Fitting a nanobody to phage regulatory protein CII

How do you cover a surface where greasy side chains sit right beside charged ones? That was the problem posed by this largely helical site on phage regulatory protein CII (CP76), from Betaproteobacteria. Alanine, leucine and phenylalanine lie among acidic and basic residues, and a binder that pushes water away from those charges generally has to offer them new partners. The structures and outcomes below were all computed by a model of the interface, and none was measured.

The target sequence: MYQDQFEAIALAIADSGKPFKLVAAHVFPDMKPASAYARLKACCSAAGDQRLSLGHLLMLMQFCERYDPLYFLCDELGLRRPRKREPDDEHEDEAVKLVEVINQAADTMNRAVRAMEQLKVRGGIRAVA

The starting nanobody: EVQLVESGGGLVQPGGSLRLSCAASGFADDDSTMSWVRQAPGKGLEWIGRIIVEISTYYNPSLESLVTISRDNSKNTLYLQMNSLRAEDTATYYCARRNPGGRGNPPYFRYWGQGTTVTVSS

Modelled complex:
């Protein structure tokens, strides 16, 4: 669990295996290297007045291949953290659809069973399966 | 060769203070995270805090008033200052470093020291 958004951003960089200066240059490619470094450091601190735009945050997460800021948002909003898509994610979508079909079929069967029970109570055994 | 070596543990009386050290060697100097973790007898690991090099320091909220983490970059040494120690602070104290390029949470600690034991007893 992250204590704030600044920790999540800083950990995404620190745990990426990429030098901080390289990440800064990637996120702010139009700035001189020292200015990009200083700006990114300010974005990682609550005391600083610089903040990442959503676009810069996306570039950061893509380059670092880490999703700590997204996980922070999920934690704060009470959402489950998403997992990265896998080559077989289409099978998962199909499984969800199949579960829905099964649930609908079970509901239909339960309604039919209840109707048959009402017929049996009123008129004895009349229905065949 | 990558090494983390803790020192400074020992016997201390309740209410006392102690400073632990962690000497790191074999790492390229870096923008990485260093952490303190403890394990009391018969309990699981408890995270104390971390320093994100040259950026910030974060603490376990339940311990924040009792501990201070600092680093001497020139000596590549991590410190843990502990104050107002209680018997419940008796534990083995480890420094640890996260694996760069790891994924998500919980944190993956690739490198650990052997630990230094702190006993708080009268």

Residues are numbered sequentially along each chain, without an antibody numbering scheme. Each variant was built on the best design so far, which I call the template, and compared with it.

The first change was G101R in CDR3, where the glycine made a backbone-to-backbone hydrogen bond with target D15. Carrying G101R, the binder was predicted to attach less firmly. The model could not place it reliably, so it is only an inference that arginine was too bulky for such a close approach. The starting design remained the template.

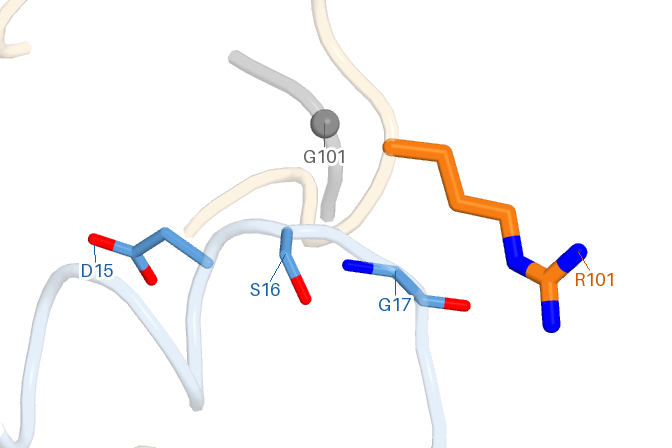
G101R laid onto the template's pose, with the old residue in gray, the new side chain in orange and target D15, S16 and G17 in blue. Dashes in these pictures mark polar contacts in a single prediction; the text goes by what most predictions agree on, which may be fewer bonds.

Y58R replaced a CDR2 tyrosine that lay against target Q3, D4 and E7 and hydrogen bonded to D4 and the backbone of E7. All told, this variant was predicted to bind far more weakly, and no dependable structure emerged. Arginine might look like a natural partner for two acidic residues, but its charge apparently could not make up for the ring and hydroxyl.

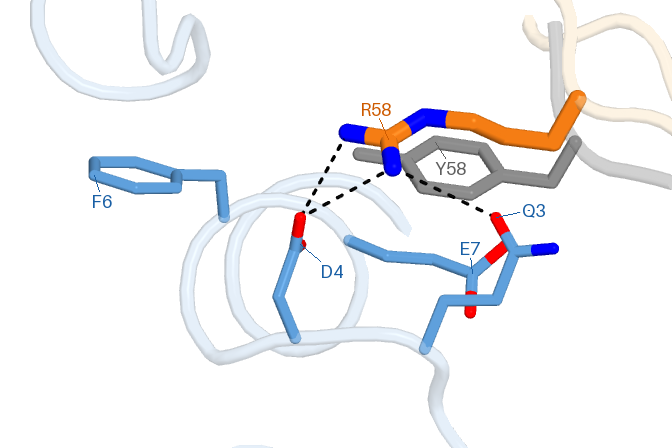
Y58R beside target Q3, D4, F6 and E7.

N105G removed a CDR3 side chain that had no consistent contact with the target. Following the change, the modelled complex was about equally stable. The glycine only grazed target R66, which suggests that little was lost or gained, and the template kept N105.

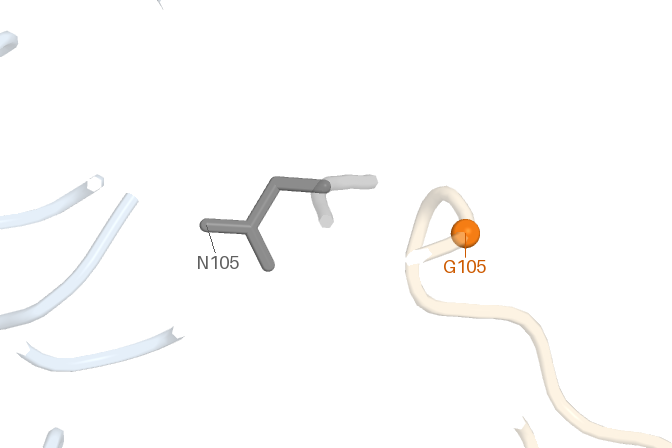
N105G, with the template laid onto the new pose and no target residue near enough to draw.

Y59R changed a CDR2 residue whose backbone hydrogen bonded to target Q3. Here predicted binding held roughly steady. Arginine made the same bond, as one might expect of a contact that needs no particular side chain. Binder P100 also settled against target D15, and the backbone of binder N105 bonded to target R66, but without clear benefit. The change was not kept.

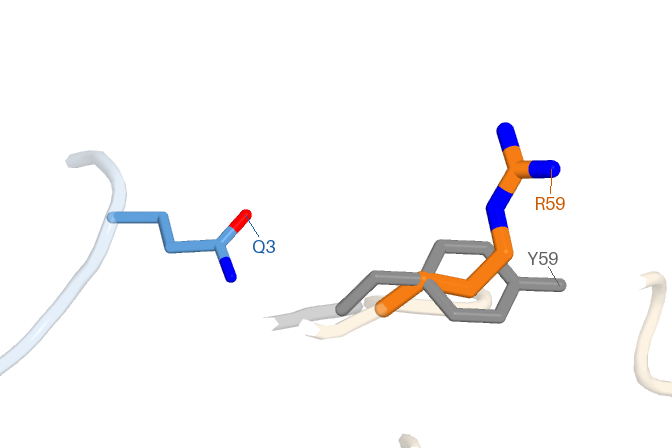
Y59R beside target Q3.

Y58L put leucine in place of the tyrosine spanning target Q3, D4 and E7. In the simulated complex, this variant bound far less favorably than the template, and its placement was uncertain. Leucine has neither a flat face nor a hydroxyl, so hydrophobicity alone was probably not enough for this polar corner.

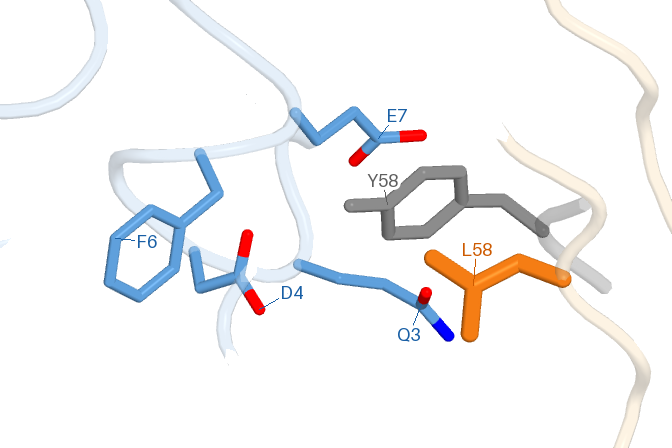
Y58L with target Q3, D4, F6 and E7.

I55N put a small amide where a CDR2 isoleucine had touched target A10, F20 and C44. The predicted effect on binding was favorable, and this variant became the template. The asparagine found no lasting partner, but the binder shifted. Its V53 now rested on target K41 and C44, its E54 traded a backbone hydrogen bond to K41 for packing against that residue, and its I52 left target L11. The gain may have come from this reseating, though the contacts do not clearly explain it.

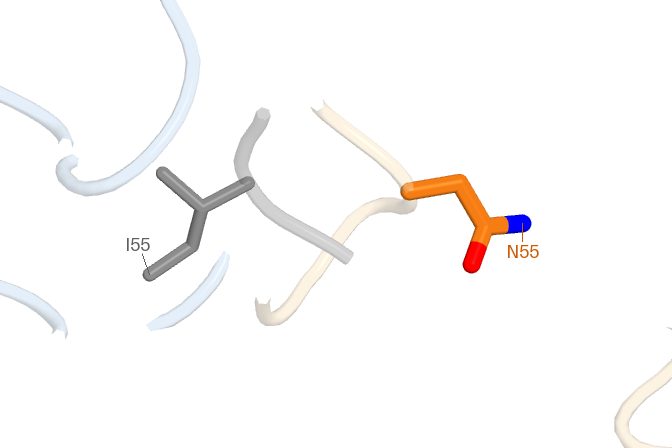
I55N, with the earlier binder laid onto the new pose and no target residue close enough to show.

D31Q/V53F/Y58W came as a set. In the template, D31 in CDR1 had no steady partner, V53 touched target F20, K41 and C44, and Y58 held its usual place on Q3, D4 and E7. With these changes, the binder was expected to attach less firmly, and they were dropped. Q31 bonded to the backbone of target F20, while F53 lay against A10, I13, A14 and F20. W58 covered target Q3, F6, E7 and A10 and kept the bond to D4, but not the one to the E7 backbone. Binder W47 and I52 gained packing, while R50, E54 and P100 lost some. The larger rings may have unsettled their neighbors, but no single change can be blamed.

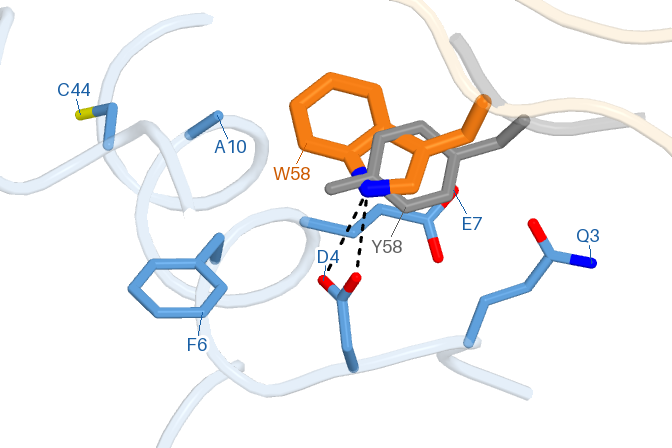
Y58W among target Q3, D4, F6, E7, A10 and C44.

P100S altered a CDR3 proline resting on target D15 and G17. All told, the variant was predicted to bind much as before. Serine stayed against D15 and hydrogen bonded to its backbone, perhaps offsetting the lost contact with G17. Proline stayed in the template.

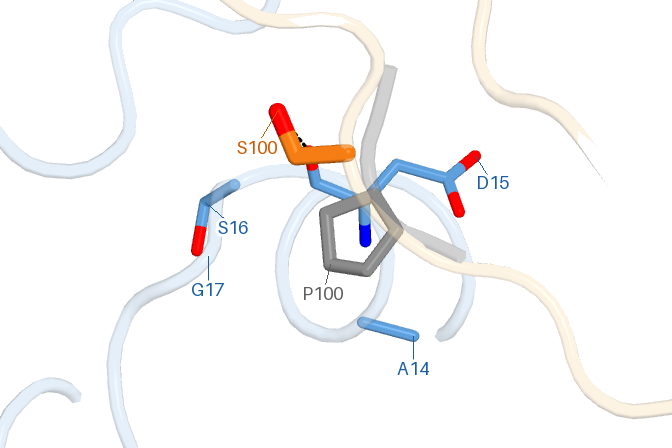
P100S near target A14, D15, S16 and G17.

S56M/Y58R/R103H replaced the tyrosine on target Q3, D4 and E7 together with two peripheral residues: S56 in CDR2, which brushed target C44 and S45, and R103 in CDR3, which brushed E65 and K84. Following these changes, the complex was predicted to be far less stable, with no trustworthy pose. Y58R had been very costly alone and could account for this, leaving the other two changes unjudged.

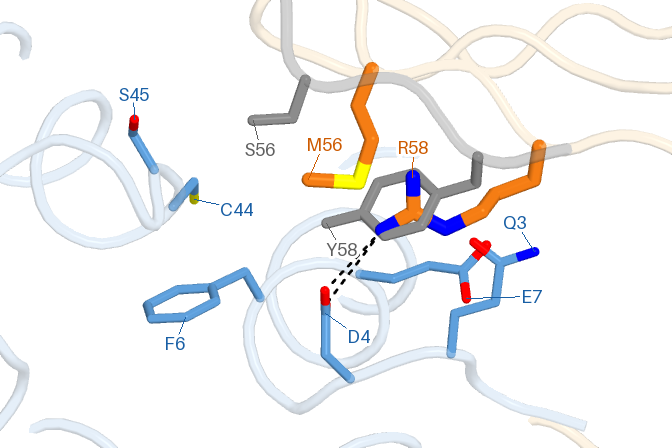
Y58R and S56M with target Q3, D4, F6, E7, C44 and S45.

G101Y added a ring where the glycine, in this template, only just reached target D15. Here the change lowered predicted binding. Tyrosine merely skimmed target D15, S16 and G17. As with arginine, a large side chain seemed to find no useful seat at the end of this target helix.

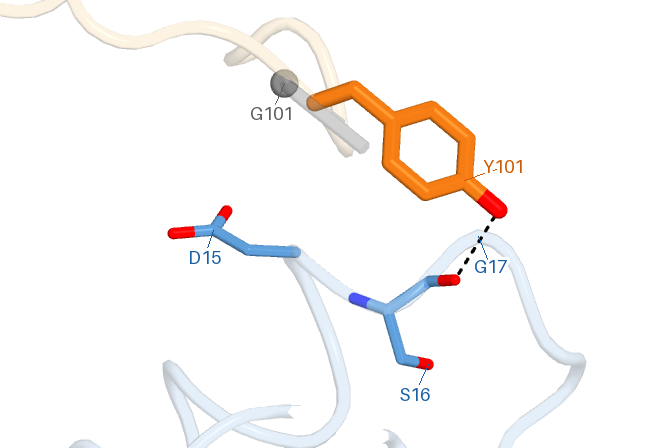
G101Y beside target D15, S16 and G17.

Y58E swapped the tyrosine bonded to target D4 and E7 for an acid. In simulation, the variant bound much less favorably than the template and had no well-defined position. Repulsion from those two acidic residues plausibly added to the cost of losing the ring.

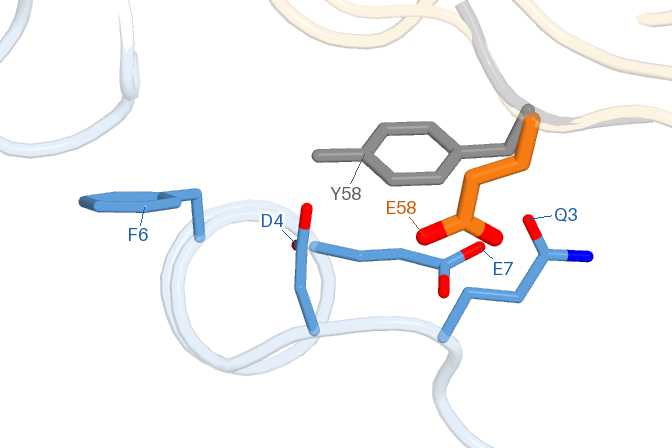
Y58E laid onto the template's pose, near target Q3, D4, F6 and E7.

I52F/G101T/R103P involved both CDR2 and CDR3. I52 had rested on target A10, while G101 lightly touched D15 and R103 lightly touched E65 and K84. The computed effect on binding was favorable, and all three changes entered the template. F52 spread across target E7, A10, L11 and A14. T101 made a backbone-to-backbone bond with target D15 and a hydrogen bond to R66, and P103 sat against E65 and Y67. Elsewhere, binder D31 bonded to the backbone of target F20, V53 left K41 and C44, and E54 reached C44 but lost its salt bridge to K41. A broad ring on the helix face, a compact polar residue and a stiffer loop are all plausible contributors, but none was tested alone.

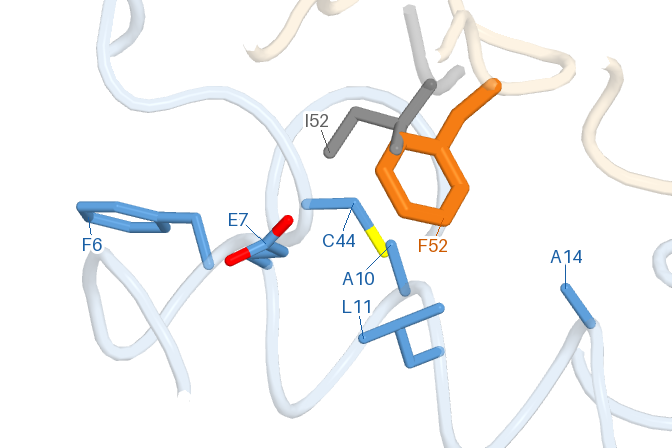
I52F with target F6, E7, A10, L11, A14 and C44.

D31K/S56T/Y59L followed. D31 had leaned on target F20 and bonded to its backbone, S56 had grazed C44 and S45, and the backbone of Y59 had bonded to Q3. Carrying this set, the binder was predicted to attach far less firmly, and its contacts could not be assigned. The charge reversal is a reasonable suspect, since F20 adjoins the target's positive K21, but the variant did not isolate it.

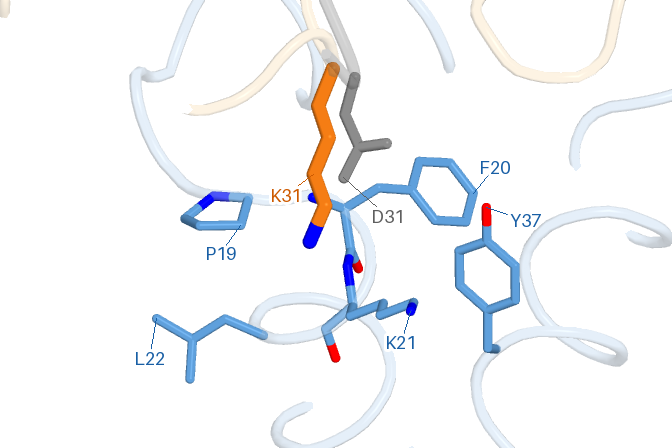
D31K laid onto the template's pose, near target P19, F20, K21, L22 and Y37.

N55I restored isoleucine where the asparagine still had no regular contact. All told, the variant was predicted to bind more strongly, and it became the template. I55 nestled against target F20, K41, C44 and S45. Binder E54 regained its salt bridge to K41 while giving up its packing on K41 and C44, and binder V53 left F20. Opposite changes at this position had thus each been favored, in different backgrounds. Presumably, with F52, T101 and P103 present, the loop sat so that isoleucine could make better use of the patch around F20 and C44.

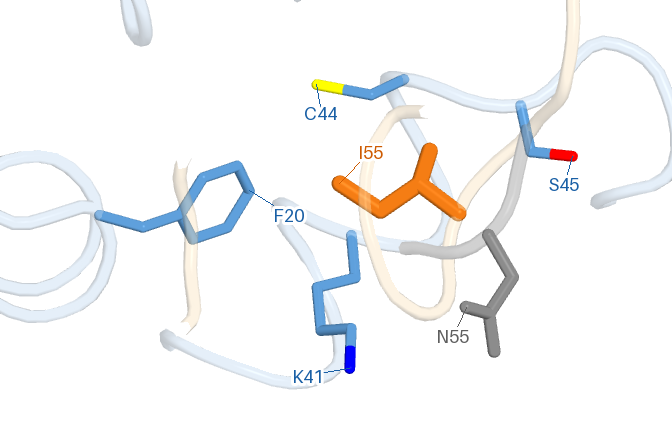
N55I with target F20, K41, C44 and S45.

Y58Q offered a neutral amide in place of the tyrosine, which still lay along target Q3, D4 and E7. Following Y58Q, the modelled complex was far less stable, and no clear arrangement emerged. Glutamine can form hydrogen bonds, but probably lacked the rigid, broad surface needed here.

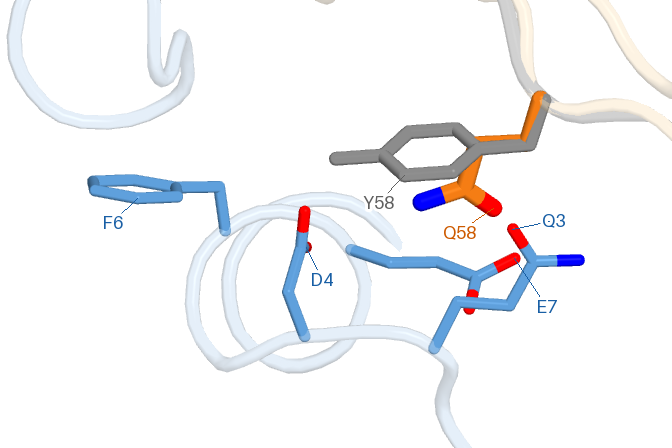
Y58Q laid onto the template's pose, beside target Q3, D4, F6 and E7.

F52E replaced the ring covering target E7, A10 and L11. Here predicted binding fell sharply. There was no reliable structure to inspect, but a carboxylate would be expected to suffer both from burial against alanine and leucine and from the nearby charge of E7.

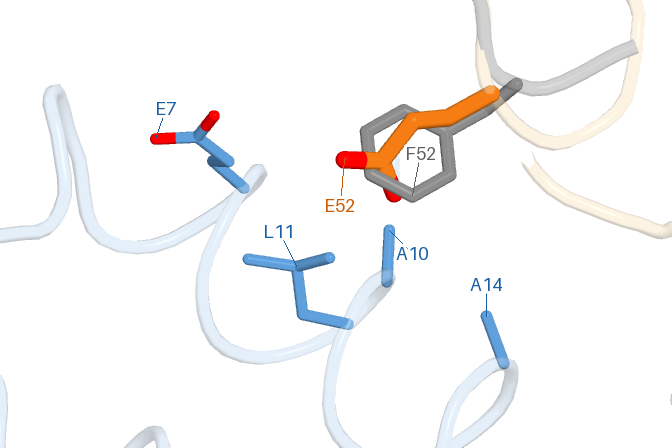
F52E laid onto the template's pose, with target E7, A10, L11 and A14.

D31K/S56Y/R98K changed a residue in each CDR. D31 had rested on target F20, S56 had skimmed C44, and R98 had formed a salt bridge with D15. In simulation, this variant bound far less favorably than the template and could not be placed with confidence. Lysine at 31 was again a suspect, although the shorter reach of lysine at 98 or the bulk of tyrosine at 56 could also have mattered.

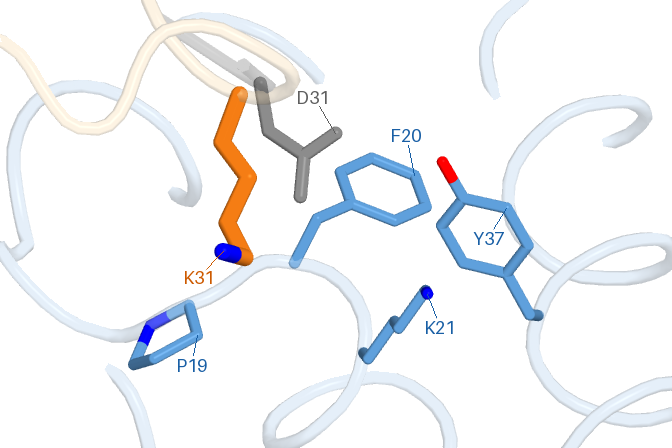
D31K laid onto the template's pose, beside target P19, F20, K21 and Y37.

G104M added a side chain to a CDR3 glycine that scarcely reached target Y71. The predicted effect on binding was about neutral. Methionine lay against target Y67 and Y71, and binder G102 gained a backbone-to-backbone bond with D15, but binder P103 lost its contact with Y67. This looked like an exchange of contacts with little net gain, and glycine was retained.

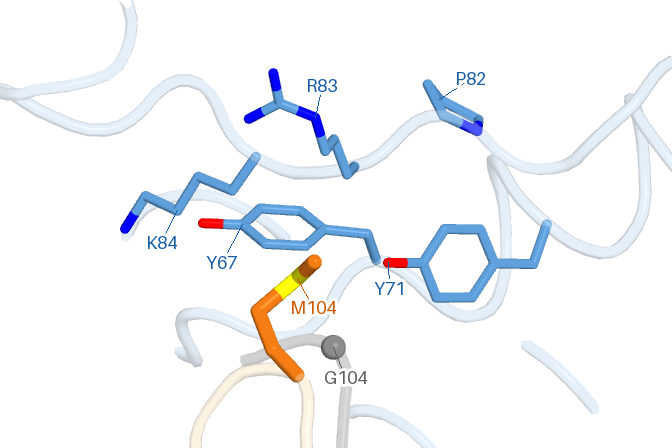
G104M near target Y67, Y71, P82, R83 and K84.

The best design overall was the template produced by N55I. With position 55 back to isoleucine, it differed from the start only by I52F/G101T/R103P. Its predicted binding was far better than that of the start, and its interface was modelled with confidence.

Its sequence: EVQLVESGGGLVQPGGSLRLSCAASGFADDDSTMSWVRQAPGKGLEWIGRIFVEISTYYNPSLESLVTISRDNSKNTLYLQMNSLRAEDTATYYCARRNPTGPGNPPYFRYWGQGTTVTVSS

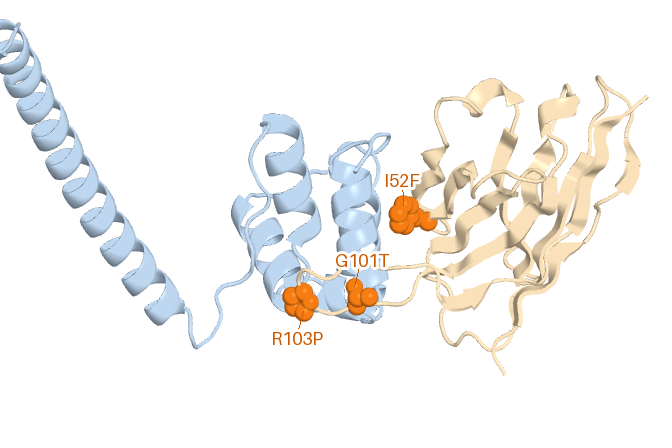
The whole final complex, with the target in pale blue, the binder in pale orange and the side chains changed by I52F/G101T/R103P as orange spheres.

For this target, the predictions favored two aromatic residues in the binder's CDR2. The clearest case was Y58, which combined packing and hydrogen bonds at target Q3, D4 and E7. Arginine, leucine, glutamate and glutamine were all very costly there, and tryptophan appeared only in a set that fared worse. F52 covered the helix face at target A10 and L11, where an acid was strongly disfavored. Isoleucine at 55 suited the patch around target F20 and C44, but beat asparagine only in the later background, so that position is worth rechecking whenever others change.

Around this core, the best model paired binder R50 with target E7, E54 with K41 and R98 with D15, although none of these salt bridges was tested alone. In CDR3, the predictions favored a compact T101 by target D15 and R66 and a proline at 103 against E65 and Y67, as a package with F52. They argued against large side chains at binder position 101 and, less directly, against lysine at 31. The single changes tried at binder positions 59, 100, 104 and 105 made little difference to predicted binding, even when they added contacts, so those look like the places with the most freedom.